# Exploring a minibinder for FliS

Our target is the bacterial flagellar secretion chaperone FliS.

Target sequence: MYCNGVQSYRKTNVTTSDPARLIILCYEGAIDSLKLAKQKMKEKDYEKKETAIINAQDIINELLCSLDFERGGEIAINLSSLYNYMIRRILHGDVNRDTGAIDEVIGMLNELLSAWRELALKTERQIQTAQDSLYCQKRAVGSGYISV

Starting minibinder: QSRRRRRERRAKLVKMFAEEMGLSEDDVREIFDERPEFIARILNSELGRELLRASRRLIRRVRGGGDDDQ

Here is the predicted structure of the unmutated complex.
């Protein structure tokens, strides 16, 4: 017997894995912007370099502003310190033409990104497992039943 | 000025990410608004262990004062 329509309702699962995915996109965007900034420094295209630096700092500032210190505990404190350091380190690298400072920030972002990706993957697995259980339960009971 | 610039920054990011995620800008705004609470819950759970470890490792590196020996 088929469960019609349920699979096609991809719906606004905005609430489950999407915040983690948004964070991953922020990290990827910041990394890409910093890499672009290094490229534009090398090409002596200082206008596009400045735009790339600002974009990277804007993304990191948004990550910083979204932290919840009441509930986030040590992780929120650590991320706040790291994001502030990154912003200062990016500024230092830009002003002094020190690509090593920018590379340091890229490395830090990549380390955190790897952890965020692992978190997002585990979260997705938990959602899938819960859905599979509910599906089996629905099929065993018949129409309309939602288990406790 | 600072609030205006922050609002402009948020709007730019919302537009960019709506395109990447395949969502409306309103949906992305909602994710931005809900993100602090979601993150706090996840970061204090088992799911956040690797992120905690990475954050601690990086904090030690930063506090190591420029990294002695590379």

Every structure and binding effect we discuss is computed rather than measured.

## 1. E34P and L52D

We begin with two replacements in the binder. Its Glu34 has no lasting partner, while Leu52 rests against the target's Glu74 and Ile75. The design ranks lower, so the start remains the current lead. Asp52 keeps only Ile75, and its charge may be unwelcome beside Glu74. Pro34 finds no partner either, but could disturb the second helix.

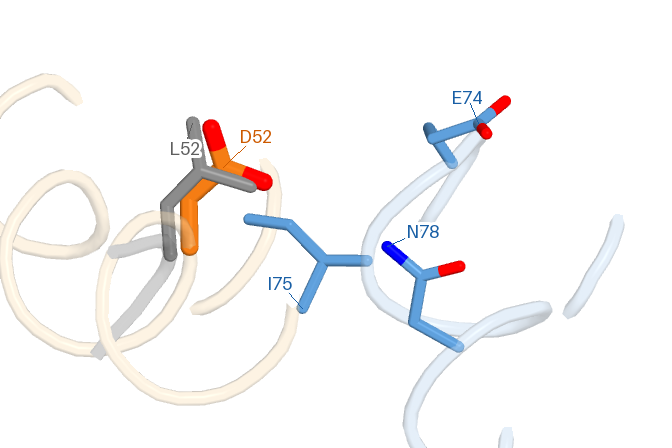
L52D near Glu74, Ile75 and Asn78, with the old side chain gray, the new one orange and target residues blue. Dashes in these pictures mark polar contacts in a single prediction; the text goes by what most predictions agree on, which may be fewer bonds.

## 2. L13K and A54I

The binder's Leu13 lies against the target's Ile59 and Glu62; Ala54 grazes Glu111, Leu112 and Ala115. Predicted binding is weaker, and we drop both replacements. Ile54 presses closer to its partners, but Lys13 only brushes Asp58 and Glu62, and neighboring first-helix contacts disappear. Losing that hydrophobic support may be the cost.

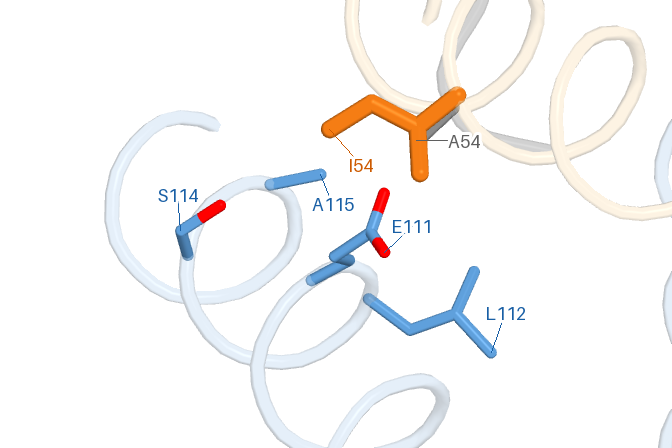
A54I beside the target's Glu111, Leu112 and Ala115.

## 3. R10Q and F38Y

Arg10 forms a salt bridge with the target's Glu62, and Phe38 covers Pro19 and Ala20. The ranking holds steady, so the current lead stays. Gln10 gives up the bridge, while Tyr38 also reaches Ile23 and Leu119. Either both are tolerated or their effects cancel.

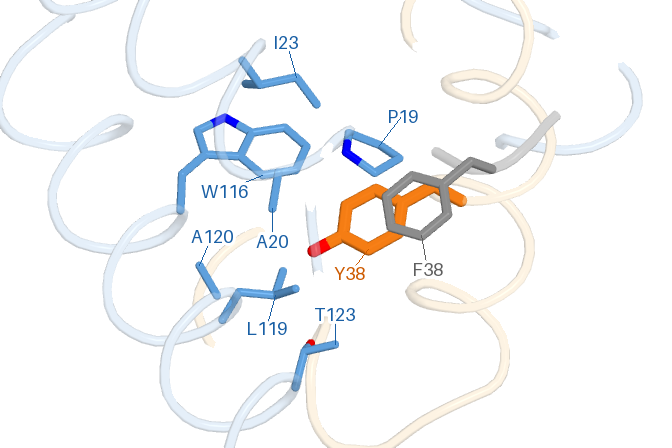
F38Y among the target's Pro19, Ala20, Ile23 and Leu119.

## 4. R6Y and I59N

Arg6 leans on the target's Cys65, and the binder's Ile59 on Asn78 and Leu82. Predicted binding is essentially unchanged, and neither is kept. Tyr6 still meets Cys65. Asn59 retains Leu82 and hydrogen-bonds to Ser81 and the backbone of Asn78, perhaps repaying the lost hydrophobic surface.

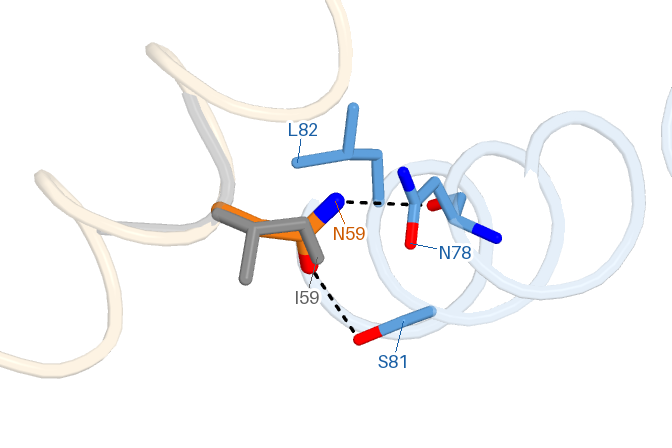
I59N with the target's Asn78, Ser81 and Leu82.

## 5. L43E and E50I

Leu43 touches the target's Ile75, and Glu50 just reaches Ala115. This design outperforms in silico and becomes the current lead. Look at Glu43: it hydrogen-bonds to the backbone of Glu74, Ile75 and Ala76. These begin a target helix, where free amide groups suit a carboxylate. Ile50 meanwhile settles against Ala115, Glu118 and Lys122. Either replacement could be responsible.

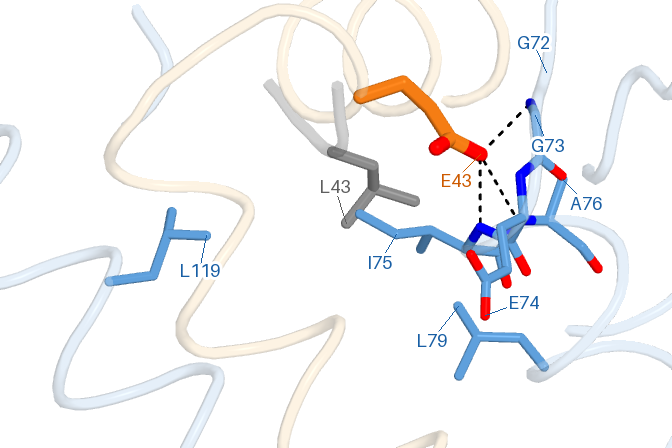
L43E beside target residues Gly72 through Ala76.

## 6. R6Y and E34I

Arg6 sits on the target's Cys65, and Glu34 lacks a steady contact. The design ranks level, and we keep neither replacement. Ile34 finds Pro19, but Tyr6 leaves Cys65 and only skims Glu62, possibly an even trade.

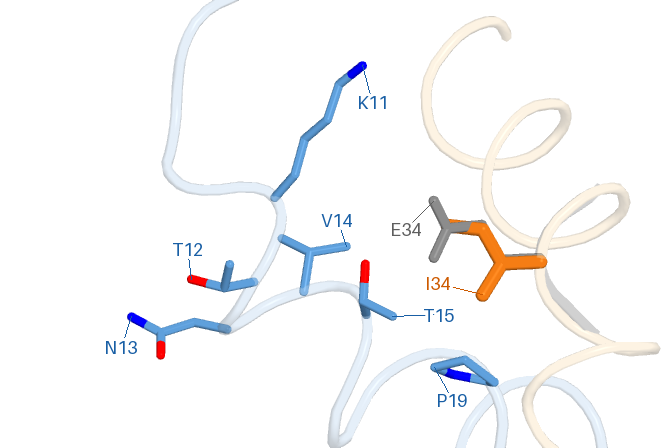
E34I near the target's Val14 and Pro19.

## 7. R5H and F38I

Arg5 brushes the target's Ile54, while Phe38 now spans Pro19, Ala20, Ile23 and Trp116. The pair is predicted to diminish binding and is set aside. His5 has no stable partner, and Ile38 holds only Pro19. A short, branched side chain probably cannot cover this patch as a ring does.

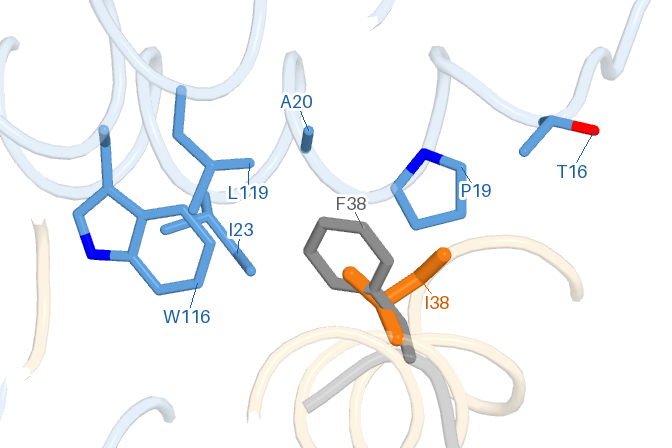
F38I facing the target's Pro19, Ala20, Ile23 and Trp116.

## 8. R35E and S55T

Arg35 makes a salt bridge to the target's Glu62 and a hydrogen bond to Ser66; Ser55 hydrogen-bonds to Asn78. We get a better predicted binder, and both replacements go forward. Glu35 lies against Pro19 and Ile23, so the old bridge seems dispensable. Thr55 preserves its hydrogen bond and adds Leu79 and Leu82, plausibly through its extra methyl group.

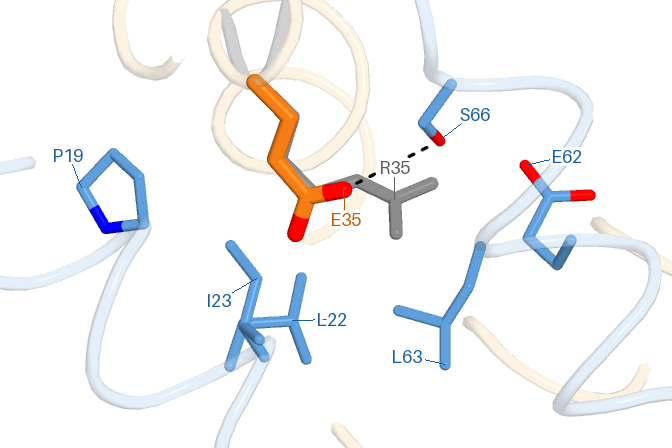
R35E near the target's Pro19, Ile23, Glu62 and Ser66.

## 9. R6Y, F38D, L51R and L52V

Arg6 engages the target's Cys65, and Phe38 covers Pro19, Ala20 and Ile23. Leu51 meets Ile75 and Trp116, with Leu52 on Glu74 and Ile75. The design ranks far lower and is discarded. It has no reliable predicted placement, so we cannot read new contacts. Charges at hydrophobic positions 38 and 51 are the natural suspects.

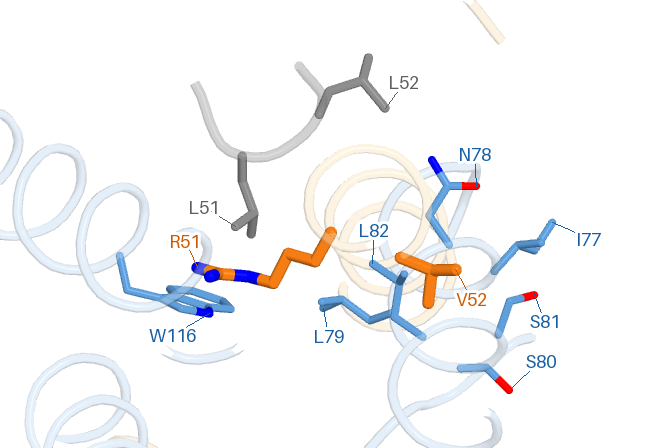
L52V and L51R, laid onto the earlier design's pose, near the target's Asn78, Leu79 and Trp116.

## 10. E37L and G48Q

Glu37 pairs with the target's Arg71, while Gly48 lightly touches Ile75 and Leu119. Predicted binding is much weaker, so the current lead stands. Leu37 loses the salt bridge and only grazes Ser66. Gln48 presses on Ile75, and the binder's Glu43 loses backbone bonds to Gly73 and Glu74. A side chain where glycine had none may push the partners out of register.

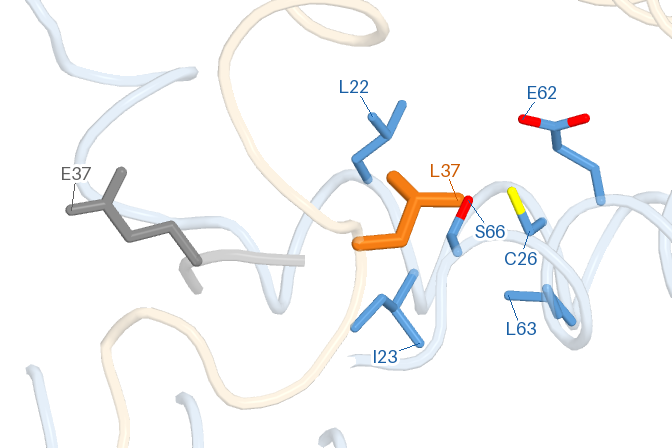
E37L, with the old binder laid onto the new pose, near the target's Ile23, Glu62 and Ser66.

## 11. R57D and L58I

Arg57 bridges to the target's Glu111, and Leu58 nestles among Leu82, Met108, Glu111 and Leu112. We see no real change in rank and keep neither. Ile58 retains the same partners, while Asp57 has none, suggesting that this bridge contributes little.

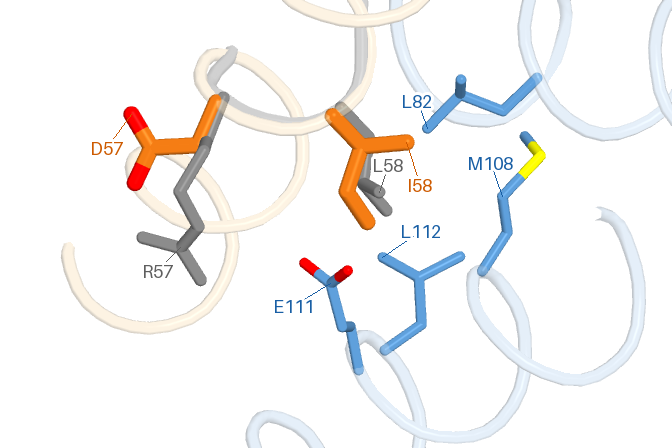
L58I and R57D with the target's Leu82, Met108, Glu111 and Leu112.

## 12. R5K, E20Q, E34D and A54I

Arg5 now pairs with the target's Asp58, and Glu20 rests on Leu25. Glu34 skims Val14, and Ala54 skims Leu112 and Ala115. The combination underperforms in silico and is dropped. Lys5 and Asp34 lose contact, Gln20 loosens, and Ile54 meets Glu111 and Ala115. Both designs carrying A54I rank lower, which could reflect crowding, though it never appears alone.

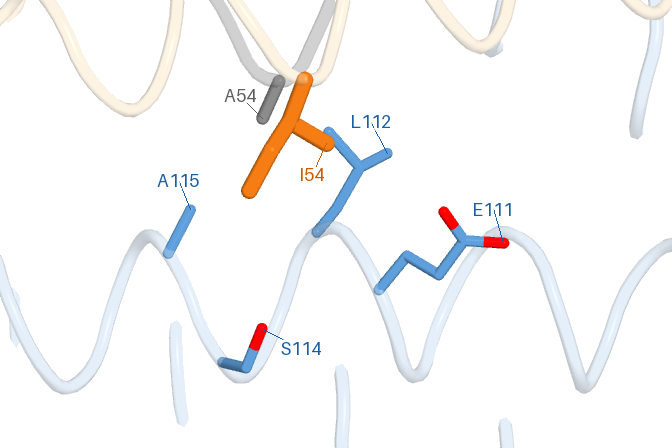
A54I against the target's Glu111, Leu112 and Ala115.

## 13. R9L and I39V

Arg9 lies along the target's Asp58 and Asn61, while Ile39 lightly meets Leu67, Ile75 and Trp116. This is a poorer predicted binder, and we move on without it. Leu9 keeps only Asp58, and Val39 remains loosely seated. Leucine probably suits this polar, acidic surface less well than arginine.

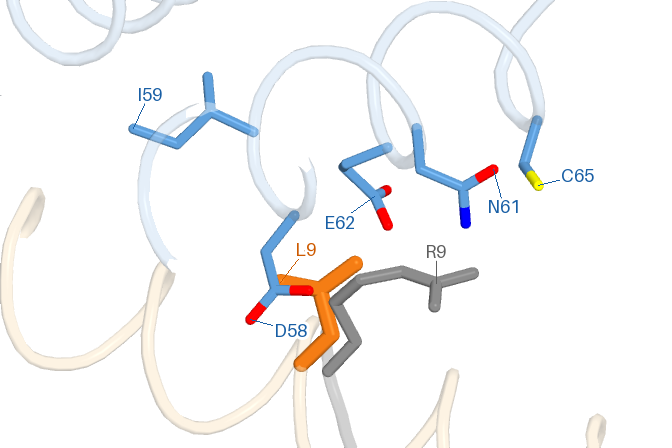
R9L near the target's Asp58, Asn61 and Glu62.

## 14. F17I, R41K, R56E and R61H

Phe17 covers the target's Leu22, Leu25 and Cys26, and Arg41 brushes Thr16. Arg56 and Arg61 bridge to Glu74 and Glu111, respectively. The design ranks lower and is not retained. Ile17 holds only Leu22, Lys41 loses touch, and His61 hydrogen-bonds to Glu104. Glu56 now faces the like-charged Glu74. Reduced packing and repulsion may both contribute.

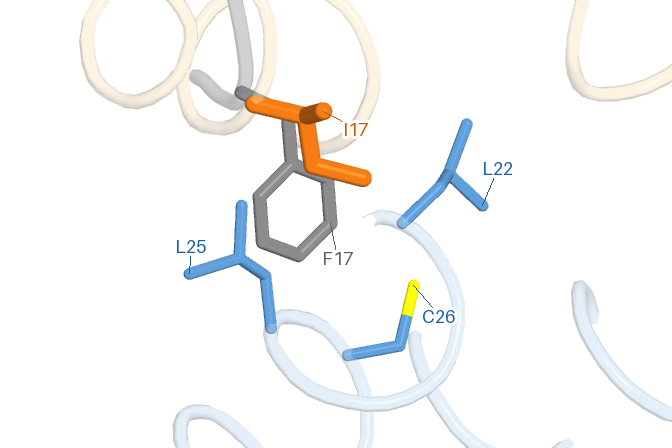
F17I over the target's Leu22, Leu25 and Cys26.

## 15. R41H, E43K, L47V and R61Y

Arg41 skims the target's Thr16, and Glu43 bonds to the backbone from Gly73 to Ala76. Leu47 meets Lys122 and Thr123, and Arg61 pairs with Glu111. Predicted binding is far weaker, so we keep the current lead. His41 and Lys43 lack steady partners, Val47 shifts toward Leu119, and Tyr61 turns to Glu104. Lysine cannot accept hydrogen bonds from those backbone amides, a likely part of the loss.

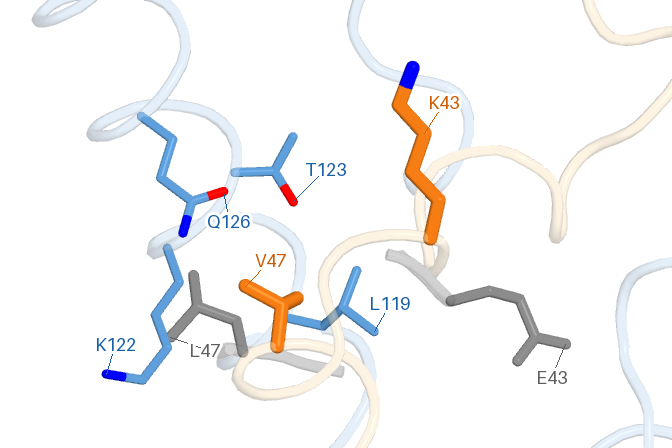
E43K and L47V, with the old binder laid onto the new pose, and the target's Leu119, Lys122 and Thr123.

## 16. E35K and F38Q

Glu35 and Phe38 share the target's Pro19 and Ile23, with Phe38 also on Ala20. The pair is predicted to diminish binding sharply and is discarded. Lys35 keeps Ile23 and hydrogen-bonds to Ser66, but Gln38 retains only Pro19. Again, the missing ring is a plausible cause.

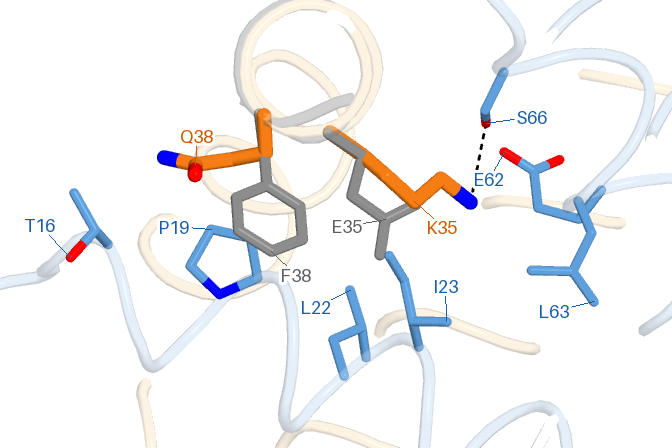
E35K and F38Q near the target's Pro19, Ile23 and Ser66.

## 17. E35I, I42L, E43W and L51I

Glu35 rests on the target's Pro19 and Ile23, and Ile42 on Trp116 and Leu119. Glu43 holds the backbone from Gly73 to Ala76, while Leu51 meets Ile75 and Trp116. Together the replacements are predicted to boost binding, giving us a new current lead. Ile35 touches Ile23 and Ser66, Leu42 keeps the same partners, and Ile51 meets Ala115, Trp116 and Leu119. Trp43 trades hydrogen bonds for packing along Gly72 to Ile75. A better hydrophobic fit is a reasonable guess.

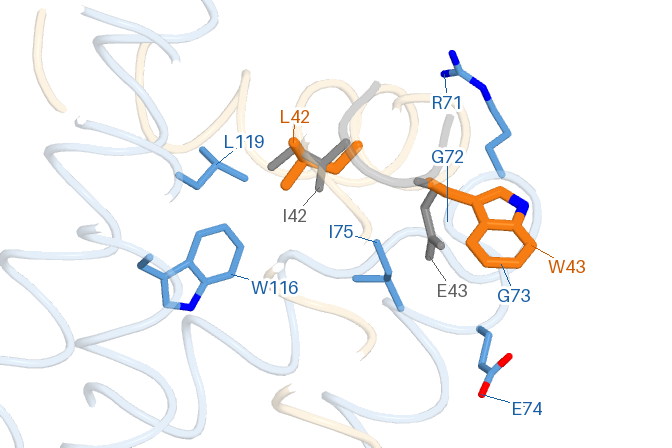
E43W and I42L with the target's Gly72 through Ile75, Trp116 and Leu119.

## 18. W43E and I59N

Trp43 lies across the target's Gly72 to Ile75, and the binder's Ile59 touches Asn78 and Leu82. The design ranks about the same, leaving the current lead in place. Glu43 recovers its backbone bonds, and Asn59 bonds to Asn78 and Ser81. So the previous gain may not depend on tryptophan.

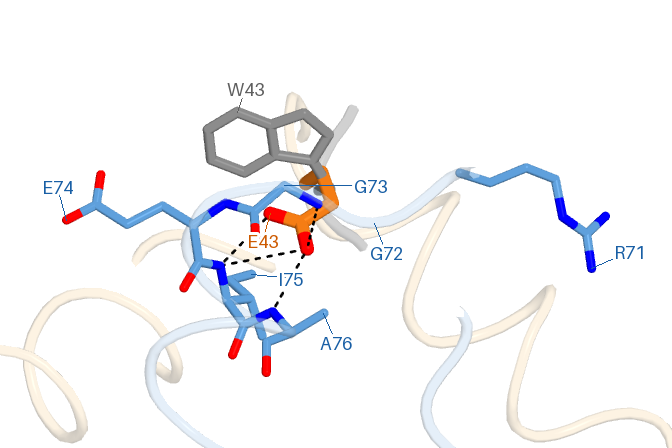
W43E beside target residues Gly72 through Ala76.

## 19. R10L and I59N

Arg10 pairs with the target's Glu62, while the binder's Ile59 rests on Asn78 and Leu82. Predicted binding scarcely moves, and neither is adopted. Leu10 stays against Glu62 without a salt bridge, and Asn59 repeats its hydrogen bonds. Both positions appear permissive.

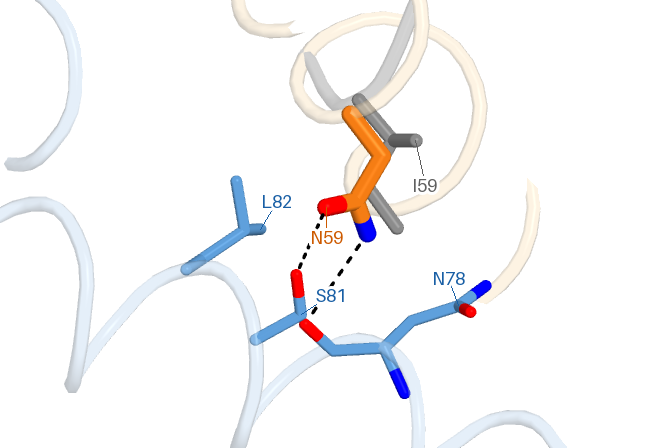
I59N alongside the target's Asn78, Ser81 and Leu82.

## What FliS wants from a binder

Design 17 is our best, ranking far above the start, with a confidently predicted interface. It carries R35I, I42L, L43W, E50I, L51I and S55T.

Final sequence: QSRRRRRERRAKLVKMFAEEMGLSEDDVREIFDEIPEFIARLWNSELGRIILRATRRLIRRVRGGGDDDQ

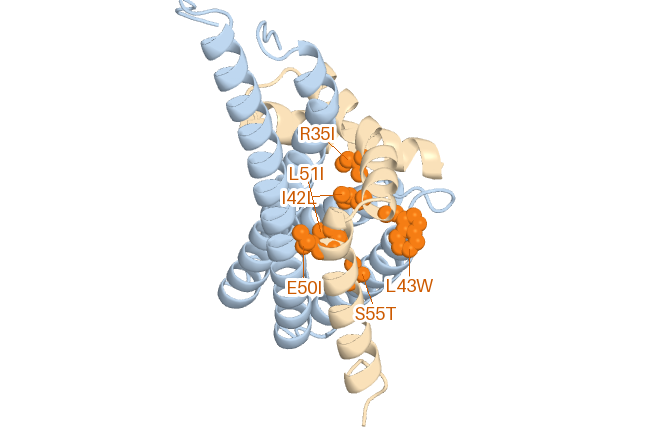
The whole final complex, with the target pale blue, the binder pale orange and side chains that differ from the start as orange spheres.

Most replacements came in groups, so individual credit is uncertain. Still, the predictions favor broad hydrophobic coverage: an aromatic ring at binder position 38 over the target's Pro19, Ala20 and Ile23, and phenylalanine at 17 over Leu22, Leu25 and Cys26. They favor aliphatic side chains at 13 and 35, at 42, 50 and 51 around the target's Ala115, Trp116 and Leu119, and at 58 against Leu82 and Met108.

Binder position 43 accepts either glutamate, bonding to the target's backbone, or tryptophan, lying across it. Threonine at 55 combines a hydrogen bond with packing, and 59 takes isoleucine or asparagine. Salt bridges from 10 and 57 look optional, while those from Glu37 to the target's Arg71 and from Arg56 to its Glu74 seem worth preserving.

Finally, the predictions caution against lysine at binder position 43, losing the ring at 17 or 38, charges at 13, 51 or 52, and added bulk at 48 or 54.